The surface this nanobody covers is mostly helical, with a hydrophobic stretch of leucines and isoleucine, several arginines and glutamates, and a small alanine and valine patch. It belongs to a TraR/DksA family transcriptional regulator from Rubrobacteraceae.

Target sequence: MSDGGIDRRFVERQRQRLLQLKEELERIQSGVEEDQRERREEGDFTQHDRGDQSQYLFSRSMDATLGEQVDRRLEEVNRALQKIEEGSYGVCDDTGERIPRGRLEAVPEAVRTLEAQQRYERERRPPA

Starting nanobody: QVQLVESGGGLVQPRGSLRLSCAASGFFLFLDAMSWYRQAPGKEREMVSTIGGIDGTTNYSDSVKGRFTISRDNAKNTVYLHMNSLKPEDTAVYYCNAMTPYSNPWGQGTQVTVSS

Predicted structure:
Amino acid sequence: MSDGGIDRRFVERQRQRLLQLKEELERIQSGVEEDQRERREEGDFTQHDRGDQSQYLFSRSMDATLGEQVDRRLEEVNRALQKIEEGSYGVCDDTGERIPRGRLEAVPEAVRTLEAQQRYERERRPPA
Amino acid sequence: QVQLVESGGGLVQPRGSLRLSCAASGFFLFLDAMSWYRQAPGKEREMVSTIGGIDGTTNYSDSVKGRFTISRDNAKNTVYLHMNSLKPEDTAVYYCNAMTPYSNPWGQGTQVTVSS
């Protein structure tokens, strides 16, 4: 058997942390969606002068960034929970290497080693 | 790019106070654990204080308990170290560090000097 589920007690503790993290991220996600809906309802362009429009667009940009990061973290949390069900929690998705325990303790949603995660992020982005 | 920038260091008299700031860019601090470390000349870098991401649990080294307080302001994406009752032994470069899914960045450090 793979050692991705280091021991059952540790994995169960991580499951509980992941469920708590999921709940908090979903709460944040709901707040971002509510703010975006309210701004669309209030964001009649005929009511904004240049100063108001600049502040409106800045606020909208900040919410979109938070929403994107929250969505990404939720994907990682859901994948980690799936790996617990599969018996592969703690094993890097990309390389099959064991994820260091210290990383799992700090980042329960980690599904890759730090090195593999950084490579994954670079391959998703256009070159500068 | 993910960056941490410390500020607020300086020269202070014994029993004085300082507030250090660690401003983050490229990610949101409220999701990640943050720590302050310090390194005095000729010594190893040592943990000073930690604040947990979601749960906000704080921890302190024995040498600073009761004198230092870690806190964060999520709206400003900033972590603080409130330092009171400063001693010459607190003289060091202070660094902040984050543990995120994507990186473990360190700041460049801010010098704190407690004179006699």

Numbering runs sequentially along each chain, not by an antibody scheme. At the start, the binder's CDR1 lays F28 and F30 against target L66, while its D32 forms a salt bridge with target R73. CDR2 meets target L21 and E24, and CDR3 reaches target R72, A106, V107 and Q117, among others.

All structures and shifts in binding here come from calculation, not experiment. Each variant is made from the best design so far, called the reference, and compared with it.

## Positions 26 and 101

What follows from G26L in CDR1 with P101S in CDR3? The variant is predicted to bind more weakly. Serine gains a hydrogen bond to target E76 but gives up proline's packing against target R73 and V107, which may matter more. Binder position 26 only grazes target Q69 either way.

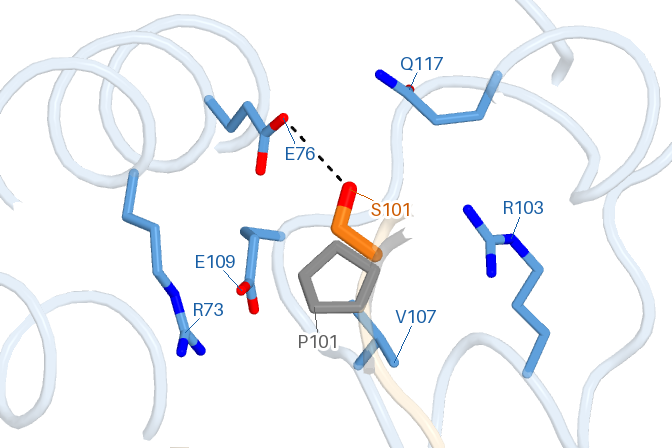
P101S, with the old side chain gray, the new one orange, and target residues including R73, E76 and V107 blue. These views use one predicted model apiece and draw its polar contacts as dashes; only those that persist from model to model count as bonds in the text.

## Positions 31 and 102

How do L31E in CDR1 and Y102Q in CDR3 fare? The calculation strongly disfavors them and cannot place the binder reliably. In the reference, binder Y102 lies against target R72, E76, Q117 and E121, while binder L31 makes only faint contact. Losing the broad ring is a plausible cause, though the new charge may contribute.

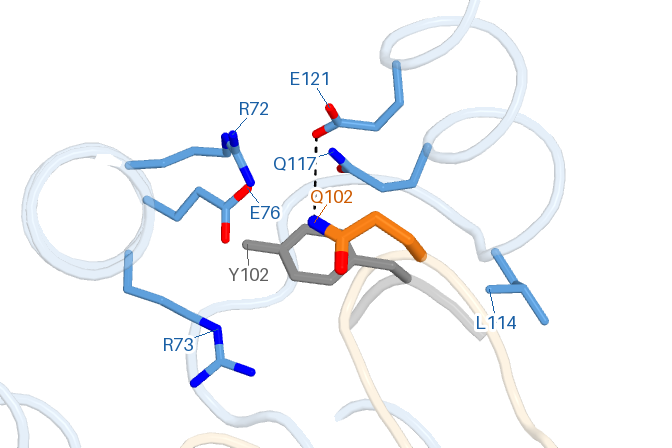
Y102Q among target R72, E76, Q117 and E121.

## Positions 33 and 99

What about A33F in CDR1 with M99E in CDR3? This pair is predicted to bind more tightly and becomes the reference. Phenylalanine reaches target A106, where alanine had no steady contact, and glutamate rests on A106 as methionine did. Fuller cover of this small hydrophobic residue may help, but neither change is tested alone.

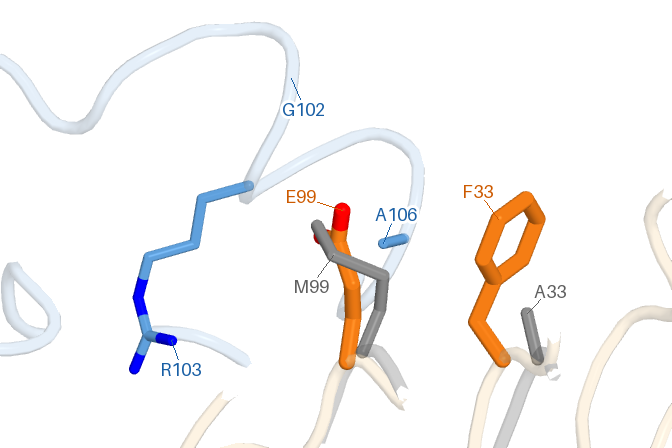
A33F and M99E beside target G102, R103 and A106.

## Positions 33 and 55

What happens when F33A accompanies D55S in CDR2? Predicted binding weakens. Alanine only brushes target A106, and neither residue at binder position 55 holds a steady contact. This fits a useful role for the ring without isolating it.

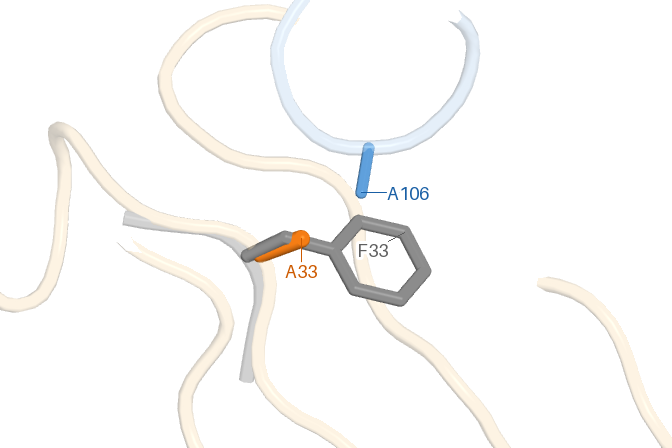
F33A next to target A106.

## Positions 30 and 55

Do F30I in CDR1 and D55K help or hurt? They are strongly disfavored by the calculation. Binder F30 sits against target I28, which the smaller isoleucine hardly reaches, and the lysine merely skims target Q20 and E24. Binder I54 also trades target L21 for I28. Either change could be responsible.

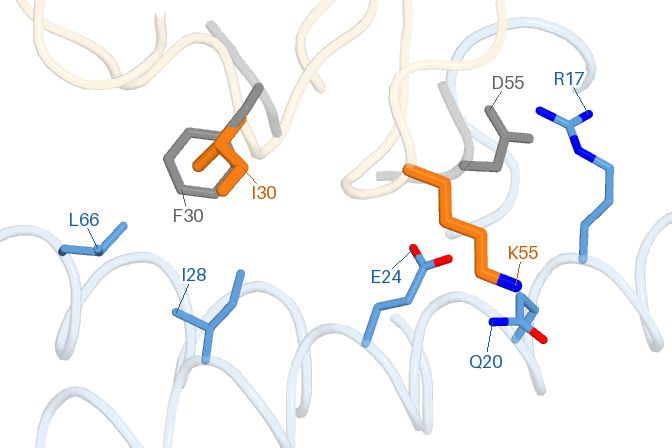
F30I and D55K with target Q20, E24, I28 and L66.

## Position 100

What does T100S in CDR3 do alone? The variant is predicted to bind much more weakly. Threonine lightly touches target R103 and V107, whereas serine, a methyl group smaller, makes a backbone hydrogen bond to R103. Binder L31 also gains contact with target Q69. These gains do not explain the result.

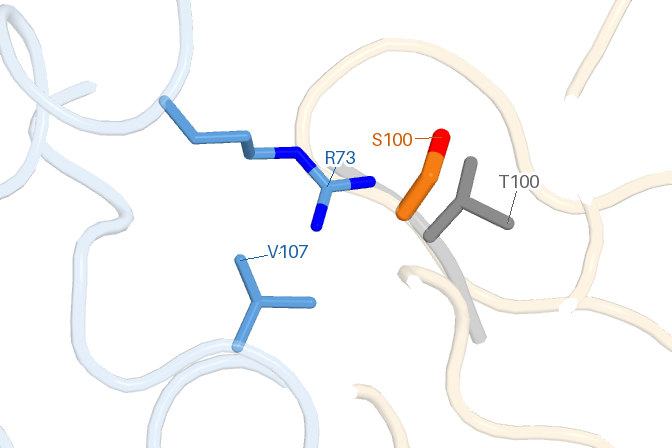
T100S near target R73 and V107.

## Positions 28 and 102

How does the binder respond to F28I in CDR1 with Y102E? The pair is heavily disfavored by the calculation, and no dependable pose emerges. In the reference, binder F28 spreads over target M62, T65, L66 and Q69, and binder Y102 leans on target R72 and Q117. Smaller side chains probably cannot cover as much surface as these rings.

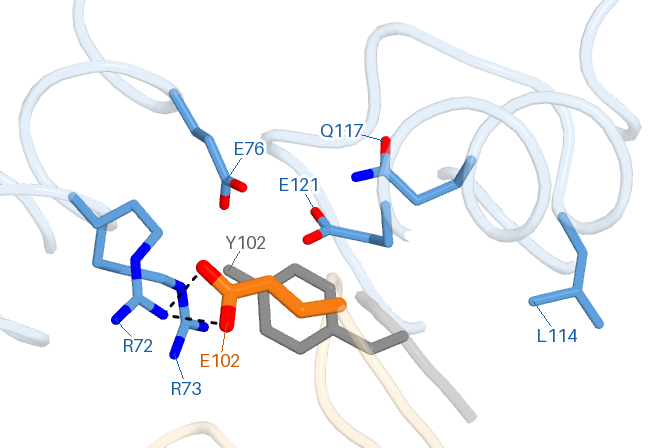
Y102E amid target R72, E76, Q117 and E121.

## Position 55

And D55K by itself? Much weaker binding is predicted. Aspartate has no lasting target contact and lysine scarcely meets target Q20, so the contacts offer no reason. The earlier result with F30I therefore cannot be pinned on the lost ring.

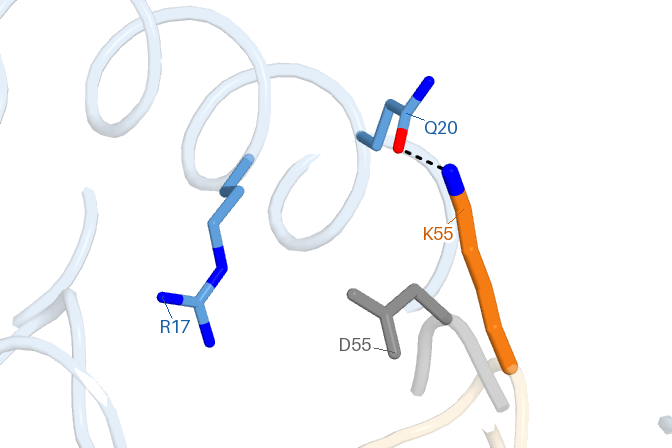
D55K near target R17 and Q20.

## Positions 99 and 101

What comes of E99I with P101Y? The calculation disfavors them by a wide margin. Isoleucine keeps the contact with target A106. The new tyrosine abandons proline's place on target R73 and V107 for R72, E76 and Q117, while binder Y102 loses target R72 and Q117. The neighboring tyrosines appear to compete for one surface.

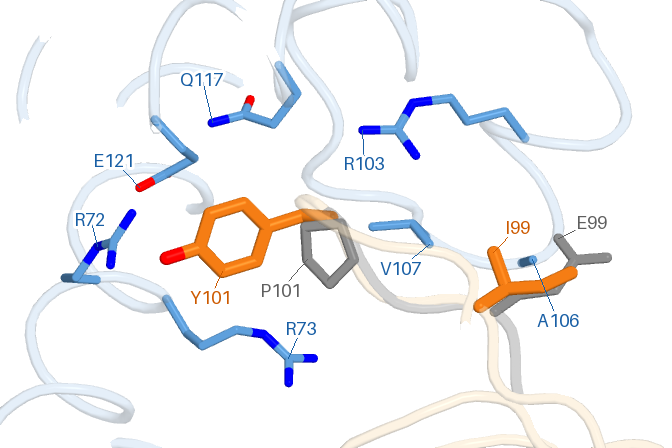
E99I and P101Y with target R72, R73, A106, V107 and Q117.

## Position 53

What is the effect of G53P in CDR2? It is favored by the calculation and joins the reference. Neither residue steadily touches the target, but the adjacent binder I54 gains contact with target L25. Proline restricts a backbone that glycine leaves flexible, so it may help position its neighbor.

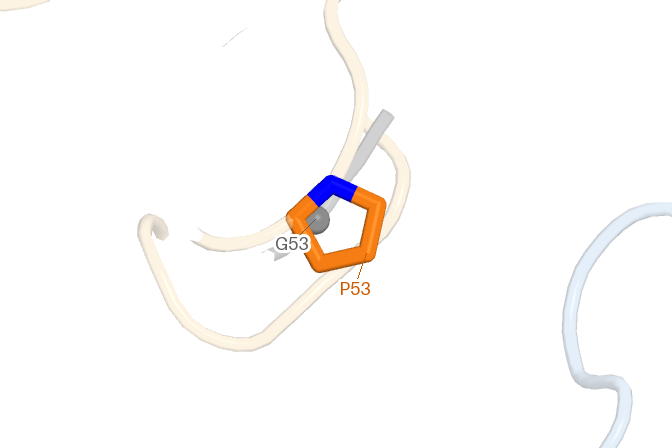
G53P, with no target residue close enough to draw.

## Position 100 alongside P53

How does T100S fare with binder P53 present? It is predicted to bind far more weakly, with no trustworthy placement on the target. Threonine's faint contacts with target R103 and V107 do not account for so large an effect.

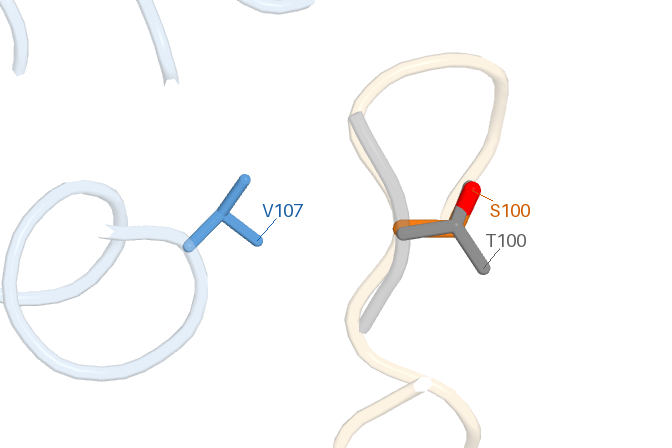
T100S near target V107, with the variant laid onto the earlier design's pose.

## Positions 30 and 102

Where do F30M and Y102F lead? The calculation strongly disfavors this variant, and the pose shifts. Binder F30 rests on target L66, whereas methionine just grazes target I28. Without its hydroxyl, the binder's ring at 102 moves from target R72, Q117 and E121 to E68 and Q69. Binder F28 also loses target T65 and Q69.

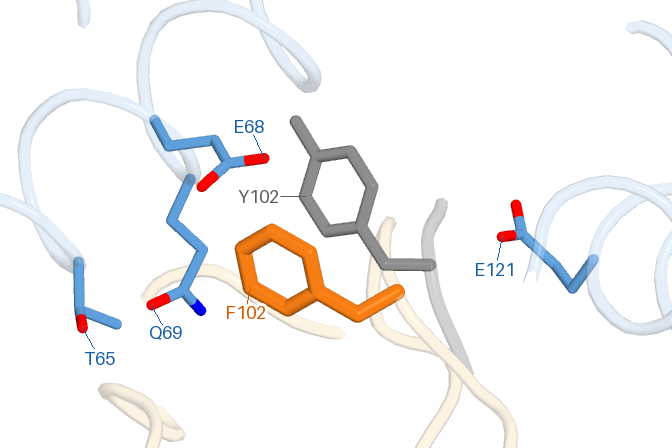
Y102F with target T65, E68, Q69 and E121, the old binder laid onto the new pose.

## Positions 33 and 100

What if F33I is paired with T100V? Binding is predicted to be much weaker, and the binder's position becomes uncertain. Isoleucine replaces the ring covering target A106, and valine swaps threonine's hydroxyl for a methyl near target R103 and V107. Either loss might matter.

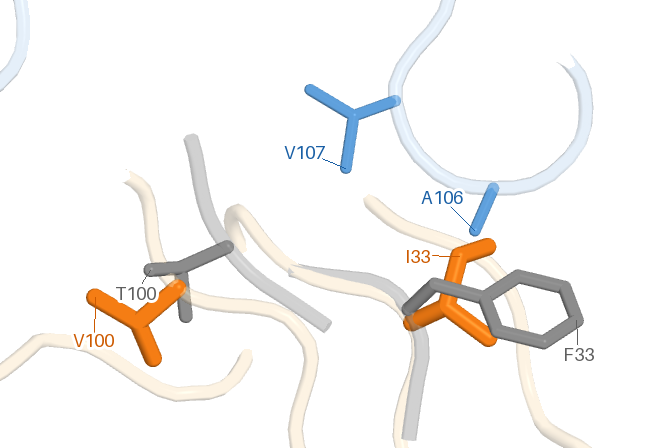
F33I and T100V by target A106 and V107, with the variant laid onto the earlier design's pose.

## Positions 54 and 102

How about I54V in CDR2 with Y102F? This variant is sharply disfavored by the calculation. Isoleucine covers target E24, L25 and I28, while the shorter valine meets L21 and E24. Phenylalanine retains tyrosine's packing partners but loses the backbone hydrogen bond to target Q118. Binder F28 also slips off target T65, suggesting that small trims can unsettle other loops.

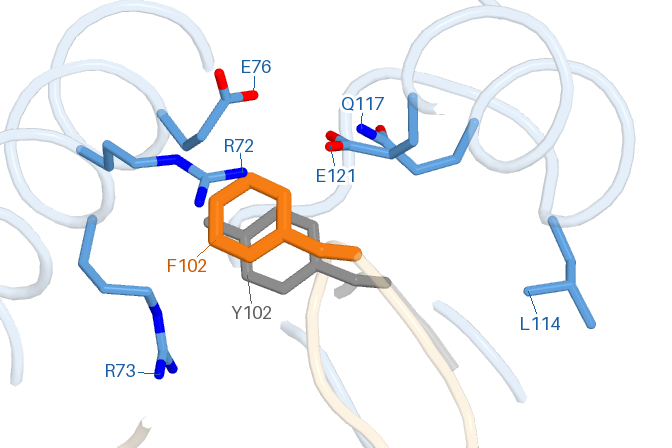
Y102F among target R72, R73, Q117 and E121.

## Positions 55 and 100

What do D55K and T100S do together? They are predicted to bind more tightly, and both are carried forward. In this reference, binder D55 sits near the like charge of target E24, so lysine, though only brushing E24, may relieve repulsion. Serine adds a backbone hydrogen bond to target R103, binder P101 gains target E76, and binder Y102 hydrogen bonds to the backbone of target R72.

Yet each change alone was strongly disfavored, T100S even when it made that same bond. D55K was never tried alone with P53, so the benefit may depend on the pairing, the proline or both.

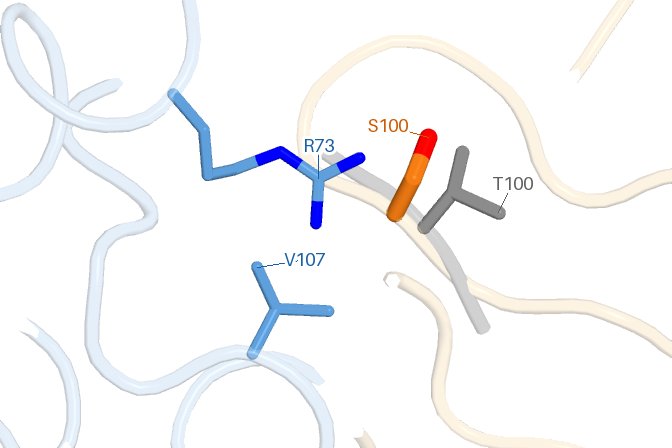
T100S beside target R73 and V107.

## The resulting nanobody

The best design carries A33F, G53P, D55K, M99E and T100S. It is predicted to bind far more tightly than the start, with a confidently modelled interface.

Final sequence: QVQLVESGGGLVQPRGSLRLSCAASGFFLFLDFMSWYRQAPGKEREMVSTIGPIKGTTNYSDSVKGRFTISRDNAKNTVYLHMNSLKPEDTAVYYCNAESPYSNPWGQGTQVTVSS

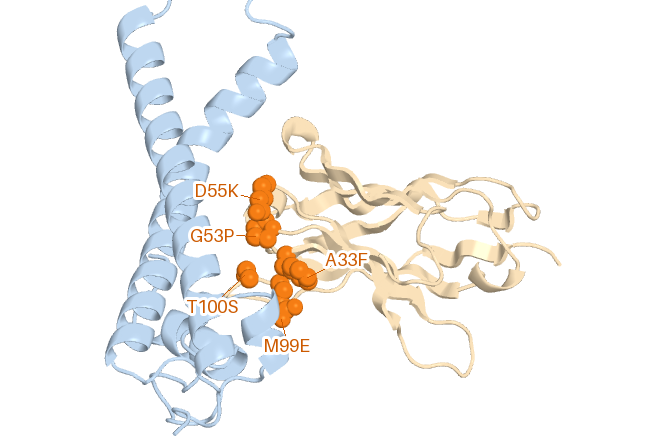
The whole final complex, with the target pale blue, the binder pale orange, and side chains that differ from the start as orange spheres.

## What this target wants

The predictions favor large hydrophobic side chains along the target's helices: binder F28 and F30 around target L66, and binder I54 against target L25 and I28. Binder D32 supplies a negative charge for target R73, and binder F33 and E99 together cover target A106. In CDR3, they favor a compact proline at 101 against target R73 and V107, and tyrosine at 102 against target R72 and Q117.

They argue against shrinking the binder's hydrophobic contacts, crowding position 101 or replacing Y102, although each such change came with a second one. Residues with little direct contact count too: the calculation favors proline at binder position 53 and, with it in place, K55 and S100 introduced together.